User: The target is an RNA-binding protein from Pedobacter frigoris.

Target sequence: MVKLHVVGFPSHFGEIELLELFSLYVIVDDLYFVTDRNTGLKLGYAFVGLKDEIAADRAIANINGSMIGRNKLKVSLAITRSSK

Starting nanobody, numbered sequentially: QVQLQESGGGLVQAGGSLRLSCAASGYTSGINLMGWYRQAPGKEREFVAAILSSGITNYADSVKGRFTISRDNAKNTVYLQMNSLKPEDTAVYYCAASRVGGGVRTYWGQGTQVTVSS

The predicted pose of the binder on its target:
């Protein structure tokens, strides 16, 4: 599974809206919004899990930088941070 | 859990047609996307077509104009009408269904073989 980091979508977007967007190009294996642990409010970004890197590259190529109204989407490979 | 059962695969001559079906059963509440992927021997799995509960469809460039995806929401069943088949379409075809609710989870069928002879 390859995970994508997704930001820039309209604040009213839910699971269905992101699923529909990505499903134009790839099959989504997993999708979840990041929420504030204390309030439960959405923080404006999501993670999208895909089968492999070929699916990830296809999704990025077709979706990253695209516009929904005035909102510009940013889609990239999720960065795993290491801390010591 | 969602179970997916594919049917309709088989052997067909080039230029021929097949219709694939995939029925979803089990906990089917919230299924939105249904679709098809395929994998040929020695190749990576590739997207073929998808249809959303809204009726929006999408196709891989290699199958546009030849394949048609449709669904029967009452039966939780997706269909893939494959026309003008080519030897290059030979693959195992996998059904997928995505449930939405507290996130998205996608379920996969076992696959059905399609073989197109020249």
């Amino acid at each position: 599974m390859v995970k994508l980091h997704v930001v820039g979508f309209p604040s009213h977007f839910g699971e269905i809206e992101l699923l529909e967007l990505f499903s134009l190009y790839v099959i989504v294996d997993d999708l979840y919004f990041v929420t504030d642990r204390n309030t439960g409010l959405k923080l404006g970004y999501a993670f999208v899990g895909l089968k492999d890197e070929i699916a990830a590259d296809r999704a990025i190529a077709n979706i990253n930088g695209s516009m929904i109204g005035r909102n510009k989407l940013k889609v990239s490979l999720a960065i795993t941070r290491s801390s010591k | 859990q969602v179970q997916l059962q594919e049917s309709g695969g088989g052997l067909v001559q080039a230029g021929g047609s097949l219709r694939l079906s995939c029925a979803a059963s089990g906990y089917t509440s919230g299924i939105n996307l249904m679709g098809w992927y395929r994998q040929a021997p020695g190749k990576e799995r590739e997207f073929v077509a998808a249809i959303l509960s809204s009726g929006i469809t999408n196709y891989a460039d290699s199958v546009k104009g030849r394949f048609t995806i449709s669904r029967d929401n009452a039966k939780n069943t997706v269909y893939l009408q494959m026309n003008s088949l080519k030897p290059e379409d030979t693959a195992v075809y996998y059904c997928a269904a995505s449930r939405v609710g507290g996130g998205v989870r996608t379920y996969w069928g076992q696959g059905t073989q399609v073989t197109v002879s020249s």

Expert: All structures and binding outcomes here are computed predictions rather than measurements.

User: The first trial combines Asn32→Ile and Leu33→Val in CDR1 with Gly102→Arg and Gly103→Ala in CDR3. Asn32 touches target Leu19 and Leu33 touches target Ser23. Gly102 grazes target Glu15, which hydrogen-bonds to Gly103's backbone. What happens?

Expert: Computed binding goes up, and this becomes the parent sequence. Ile32 spans target Ile16, Leu19 and Glu20, while Val33 meets Leu19 and Ser23. Arg102 and Ala103 make no lasting contact. Better coverage of the helix may help, but no single swap can take the credit.

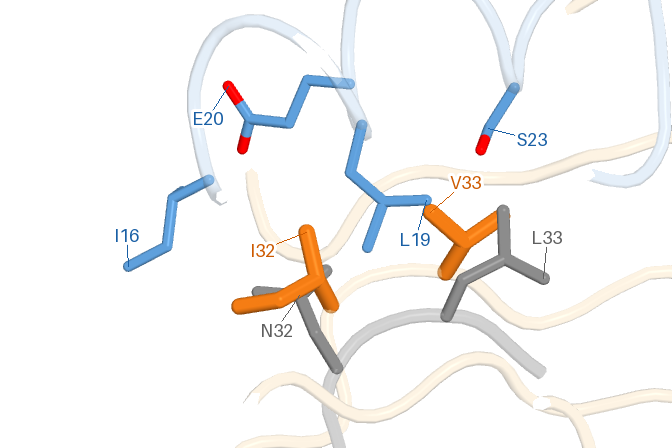
Asn32→Ile and Leu33→Val beside target Ile16, Leu19, Glu20 and Ser23, with old side chains gray, new ones orange and target residues blue. Throughout, dashed lines are the polar contacts of just the one model drawn; some don't hold up in repeat predictions, and the text doesn't count them.

User: What about Ser53→Tyr in CDR2, where serine just brushes target Glu20?

Expert: Predicted binding is essentially unchanged, so the parent stays. Tyrosine also only brushes Glu20, apparently adding little.

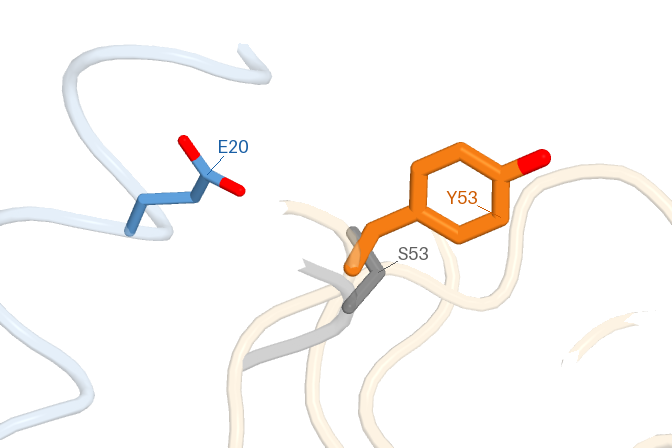
Ser53→Tyr near target Glu20.

User: Leu52 in CDR2 rests against target Glu20 and Leu24. How does Leu52→Lys fare?

Expert: It brings a large predicted loss, with no reliable binding pose. Although lysine could pair with glutamate, this spot probably favors nonpolar packing.

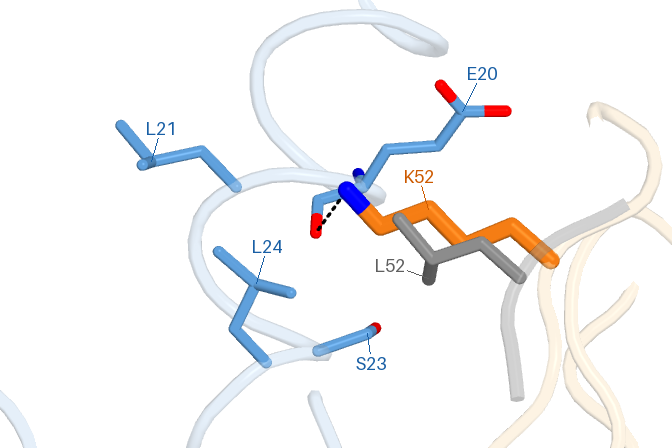
Leu52→Lys with target Glu20, Leu21, Ser23 and Leu24.

User: And Val33→Ile, where valine contacts target Leu19 and Ser23?

Expert: Computed binding drops sharply, and no dependable pose emerges. The starting design accommodates leucine here, so shape may matter more than size alone.

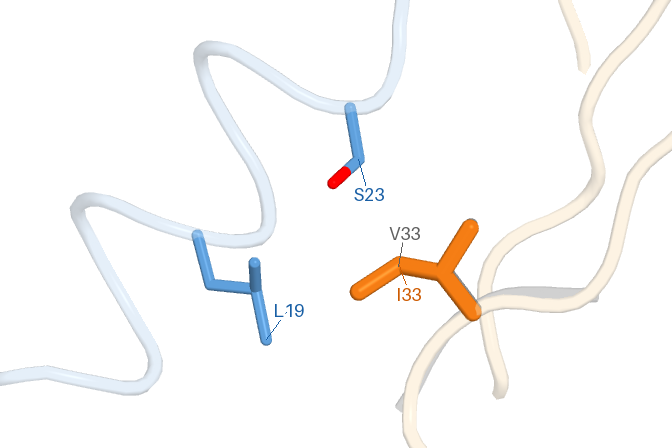
Val33→Ile beside target Leu19 and Ser23.

User: Asn58 in CDR2 touches target Leu24 and hydrogen-bonds to its backbone. What does Asn58→Ser do?

Expert: The variant is predicted to bind more tightly and becomes the parent. Serine keeps both interactions, while framework Glu44 and Phe47 pick up target Ile54 and Tyr25, respectively. The shorter side chain may let the framework settle closer.

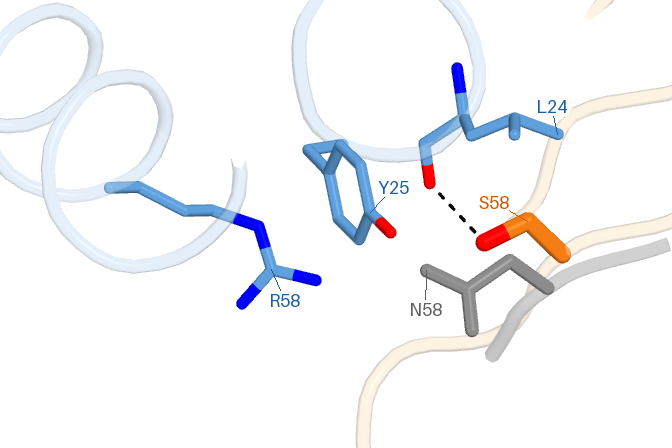
Asn58→Ser with target Leu24, Tyr25 and Arg58.

User: Next is Gly30→Asn in CDR1, where glycine has no lasting target contact.

Expert: That gives a predicted gain and is carried forward. Asn30 makes no lasting contact either, but binder Phe47 now meets target Ile27, and binder Thr106 meets target Asp29. Any effect is presumably indirect, perhaps through loop shape.

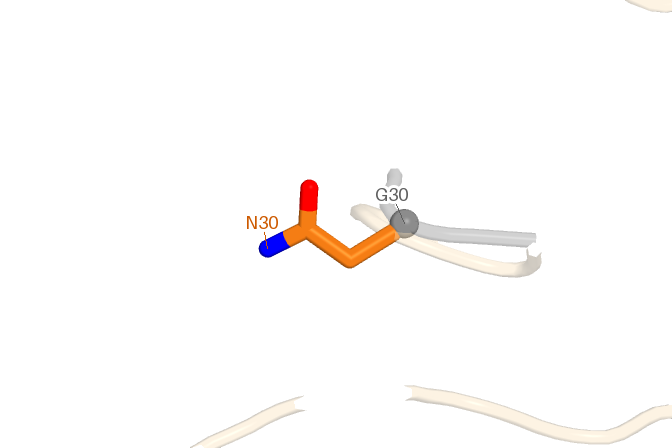
Gly30→Asn, with no target residue near enough to draw.

User: Val104 in CDR3 nestles against target Leu19 and Leu31, and shares a backbone hydrogen bond with Leu31. What comes of Val104→Ala?

Expert: The predicted loss is large, and the complex has no trustworthy pose. Alanine could still make the backbone bond, so the missing nonpolar bulk is the likely cause.

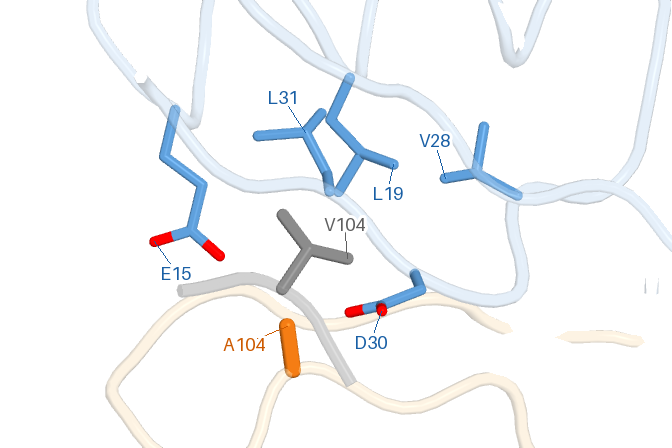
Val104→Ala among target Glu15, Leu19, Val28, Asp30 and Leu31.

User: Now take Ser58→Val, Ala96→Leu, Val100→Tyr and Val104→Ile together. Ser58 hydrogen-bonds to target Leu24. In CDR3, Ala96 touches target Ile27, Val100 touches Ile16, and Val104 touches Leu19 and Leu31.

Expert: Computed binding goes down steeply, leaving no convincing pose. Val58 cannot make a side-chain hydrogen bond, and the other three swaps add bulk that may crowd the interface. Their effects cannot be separated.

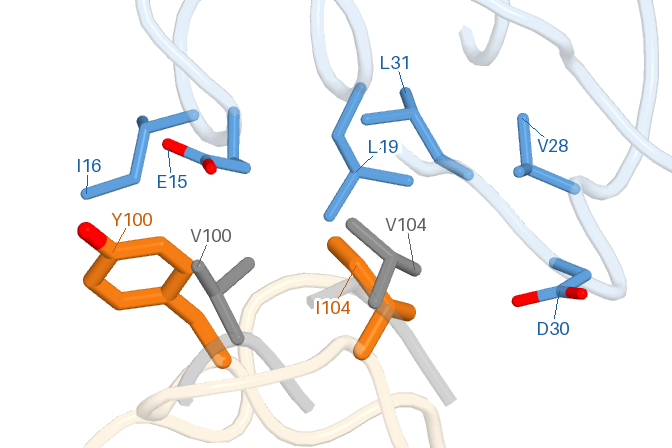
Val104→Ile and Val100→Tyr with target Glu15, Ile16, Leu19, Val28, Asp30 and Leu31.

User: Another trial joins Ile32→Leu, Gly35→Met, Tyr59→Trp and Ala96→Val. Ile32 covers target Ile16, Leu19 and Glu20. Ala96 contacts target Ile27, which Gly35 skims, and Tyr59 skims target Arg58.

Expert: This version is predicted to bind more weakly. Leu32 keeps the same partners, Met35 and Val96 both contact Ile27, and Trp59 stays peripheral. Elsewhere, packing on target Leu24 grows, but the framework loses target Tyr25 and Ile54. Added bulk may shift the nanobody, though no one swap is isolated.

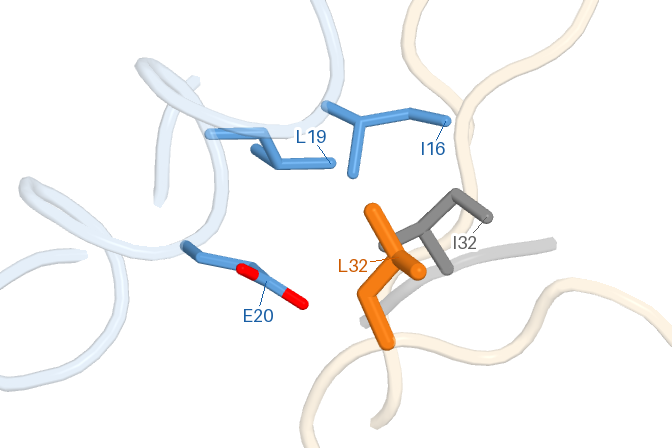
Ile32→Leu beside target Ile16, Leu19 and Glu20.

User: What about Ile32→Phe alone, starting from those same three helix contacts?

Expert: The result is a predicted loss. Phe32 keeps only target Ile16, suggesting that the rigid ring fits poorly along the helix.

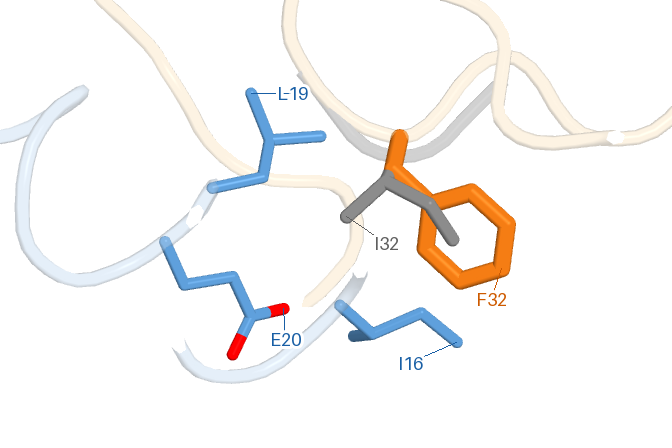
Ile32→Phe with target Ile16, Leu19 and Glu20.

User: In CDR3, Ser98 lies against target Leu19, and Arg105 grazes target Asp29. How do Ser98→Leu and Arg105→Glu fare together?

Expert: The variant is predicted to bind far more weakly, without a credible pose. Leucine may be too bulky, glutamate may repel Asp29, or both.

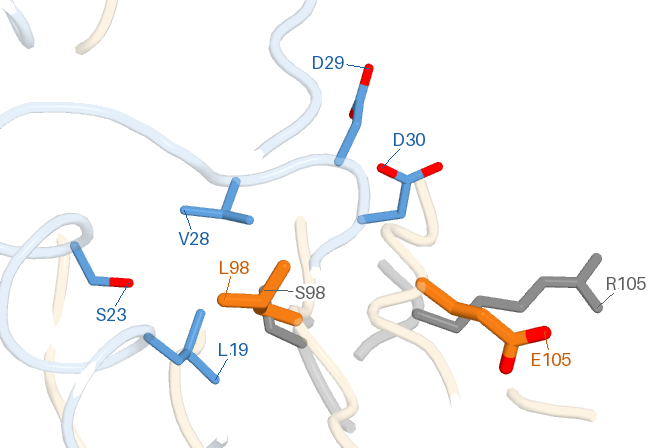
Ser98→Leu and Arg105→Glu laid onto the parent's pose, with target Leu19, Ser23, Val28, Asp29 and Asp30.

User: Back at Val33, which touches target Leu19 and Ser23, what does Val33→Gln do?

Expert: Computed binding falls a long way. Gln33 hydrogen-bonds to target Ser23 and the backbones of Val26 and Val28, and touches Ile27, but both it and binder Ser98 lose Leu19. The new bonds probably fail to repay the lost packing and the burial of a polar group.

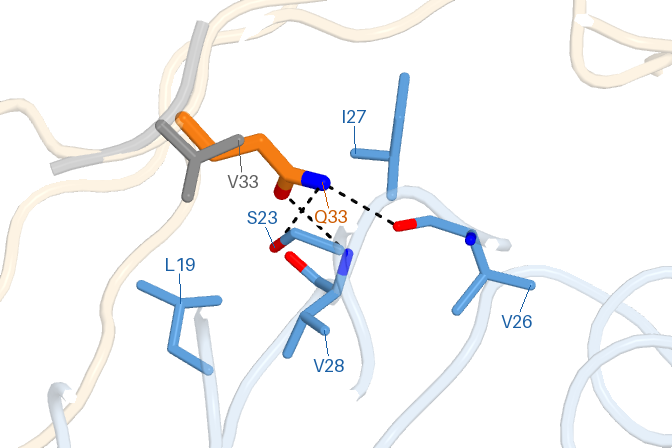
Val33→Gln among target Leu19, Ser23, Val26, Ile27 and Val28.

User: Thr106 in CDR3 hydrogen-bonds to target Val28's backbone and lies against target Asp29, pairing with it backbone to backbone. What about Thr106→Asn?

Expert: Predicted binding holds about level, and the parent is kept. Asn106 retains the Val28 bond and trades Asp29 for Ile27. Contacts gained and lost elsewhere seem to balance.

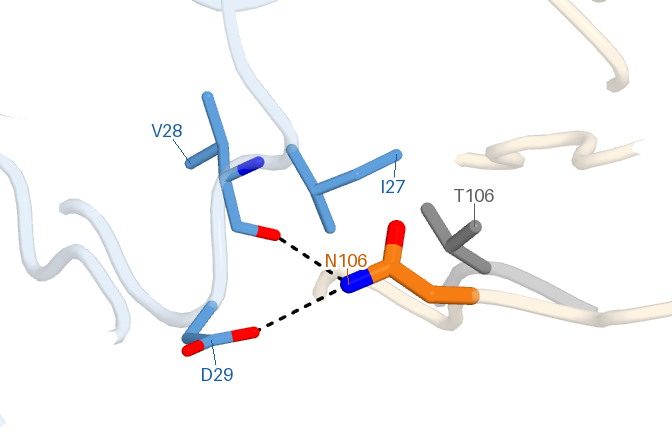
Thr106→Asn with target Ile27, Val28 and Asp29, the old binder laid onto the new pose.

User: And Val33→Lys, again replacing the valine against target Leu19 and Ser23?

Expert: A large predicted loss follows, with no well-defined pose. A long, charged side chain probably suits this snug site poorly.

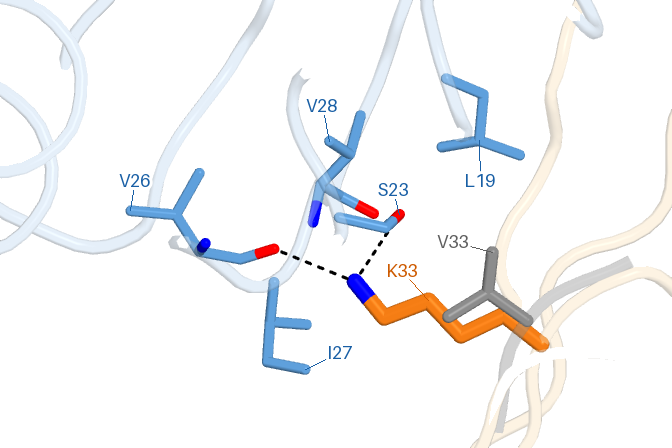
Val33→Lys with target Leu19, Ser23, Val26, Ile27 and Val28.

User: This trial pairs Ile32→Lys with Tyr59→Phe. Ile32 contacts target Ile16, Leu19 and Glu20, while Tyr59 in CDR2 brushes target Arg58.

Expert: Computed binding goes up, making this the parent sequence. Lys32 only skims Ile16 and Leu19, Phe59 still brushes Arg58, and binder Ala103 gains target Tyr32. Lysine may suit the acidic helix nearby, but no salt bridge appears, and neither swap is tested alone.

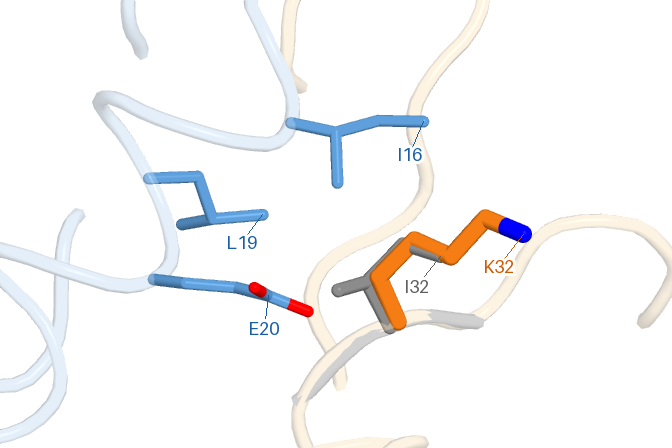
Ile32→Lys near target Ile16, Leu19 and Glu20.

User: What does Arg105→Ser do, given arginine's light contact with target Asp29?

Expert: It yields a predicted loss. Ser105 has no lasting contact, and binder Ala103 loses target Tyr32. Arginine may offer charge attraction or help position CDR3.

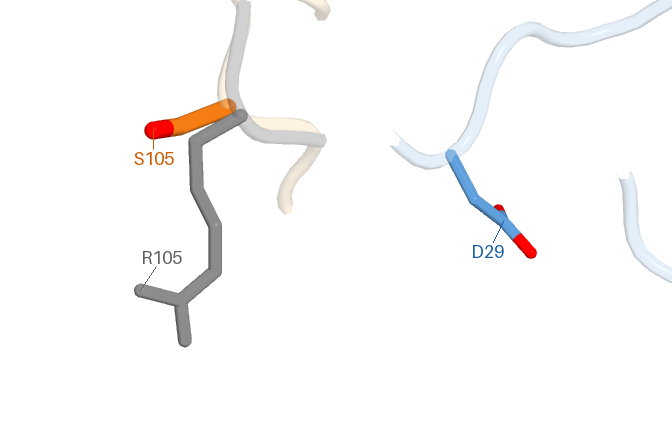
Arg105→Ser near target Asp29.

User: And Gly35→Ser, at the end of CDR1, where glycine skims target Ile27?

Expert: Computed binding goes down. Ser35 also skims Ile27, and packing on target Leu24 increases. However, binder Phe47 loses Ile27, Ala103 loses target Tyr32, and Val104 loses its backbone bond to target Leu31. Even a small side chain here may displace the binder.

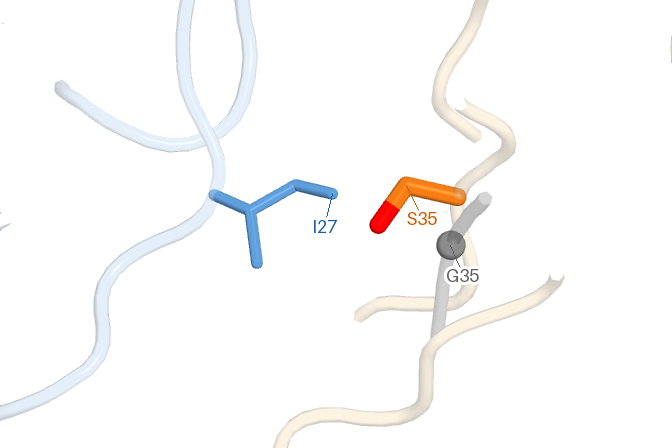
Gly35→Ser beside target Ile27.

User: Which design comes out best, and what does this target want?

Expert: The best carries Gly30→Asn, Asn32→Lys, Leu33→Val, Asn58→Ser, Tyr59→Phe, Gly102→Arg and Gly103→Ala. It is predicted to bind far more tightly than the starting nanobody, with moderate confidence in the interface.

Its sequence: QVQLQESGGGLVQAGGSLRLSCAASGYTSNIKVMGWYRQAPGKEREFVAAILSSGITSFADSVKGRFTISRDNAKNTVYLQMNSLKPEDTAVYYCAASRVGRAVRTYWGQGTQVTVSS

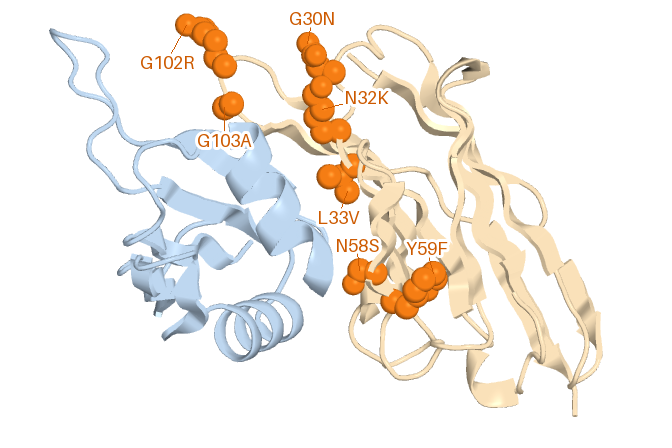
The whole final complex, with the target pale blue, the binder pale orange and side chains changed from the start as orange spheres.

The predictions favor compact side chains against the target's helix. Binder Val33 and Val104 meet target Leu19, as does the small Ser98, while Val100 covers Ile16 and Leu52 lies against Glu20. At binder position 58, a small hydrogen-bonding residue suits the backbone of target Leu24.

Along the target's strand, the favored designs pair binder Val104 and Thr106 with the backbones of Leu31 and Asp29, although asparagine is tolerated at 106. Binder Phe47, Ala96 and Trp108 surround target Ile27 with nonpolar groups. Glycine is preferred at binder position 35 and arginine at 105, and Lys32 is favored in combination with Phe59.

In the binder, the predictions argue against isoleucine, glutamine or lysine at 33, lysine at 52, phenylalanine at 32, alanine at 104 and enlarging several interface residues at once. Extra hydrogen bonds or a nearby opposite charge appear to be poor substitutes for a close fit.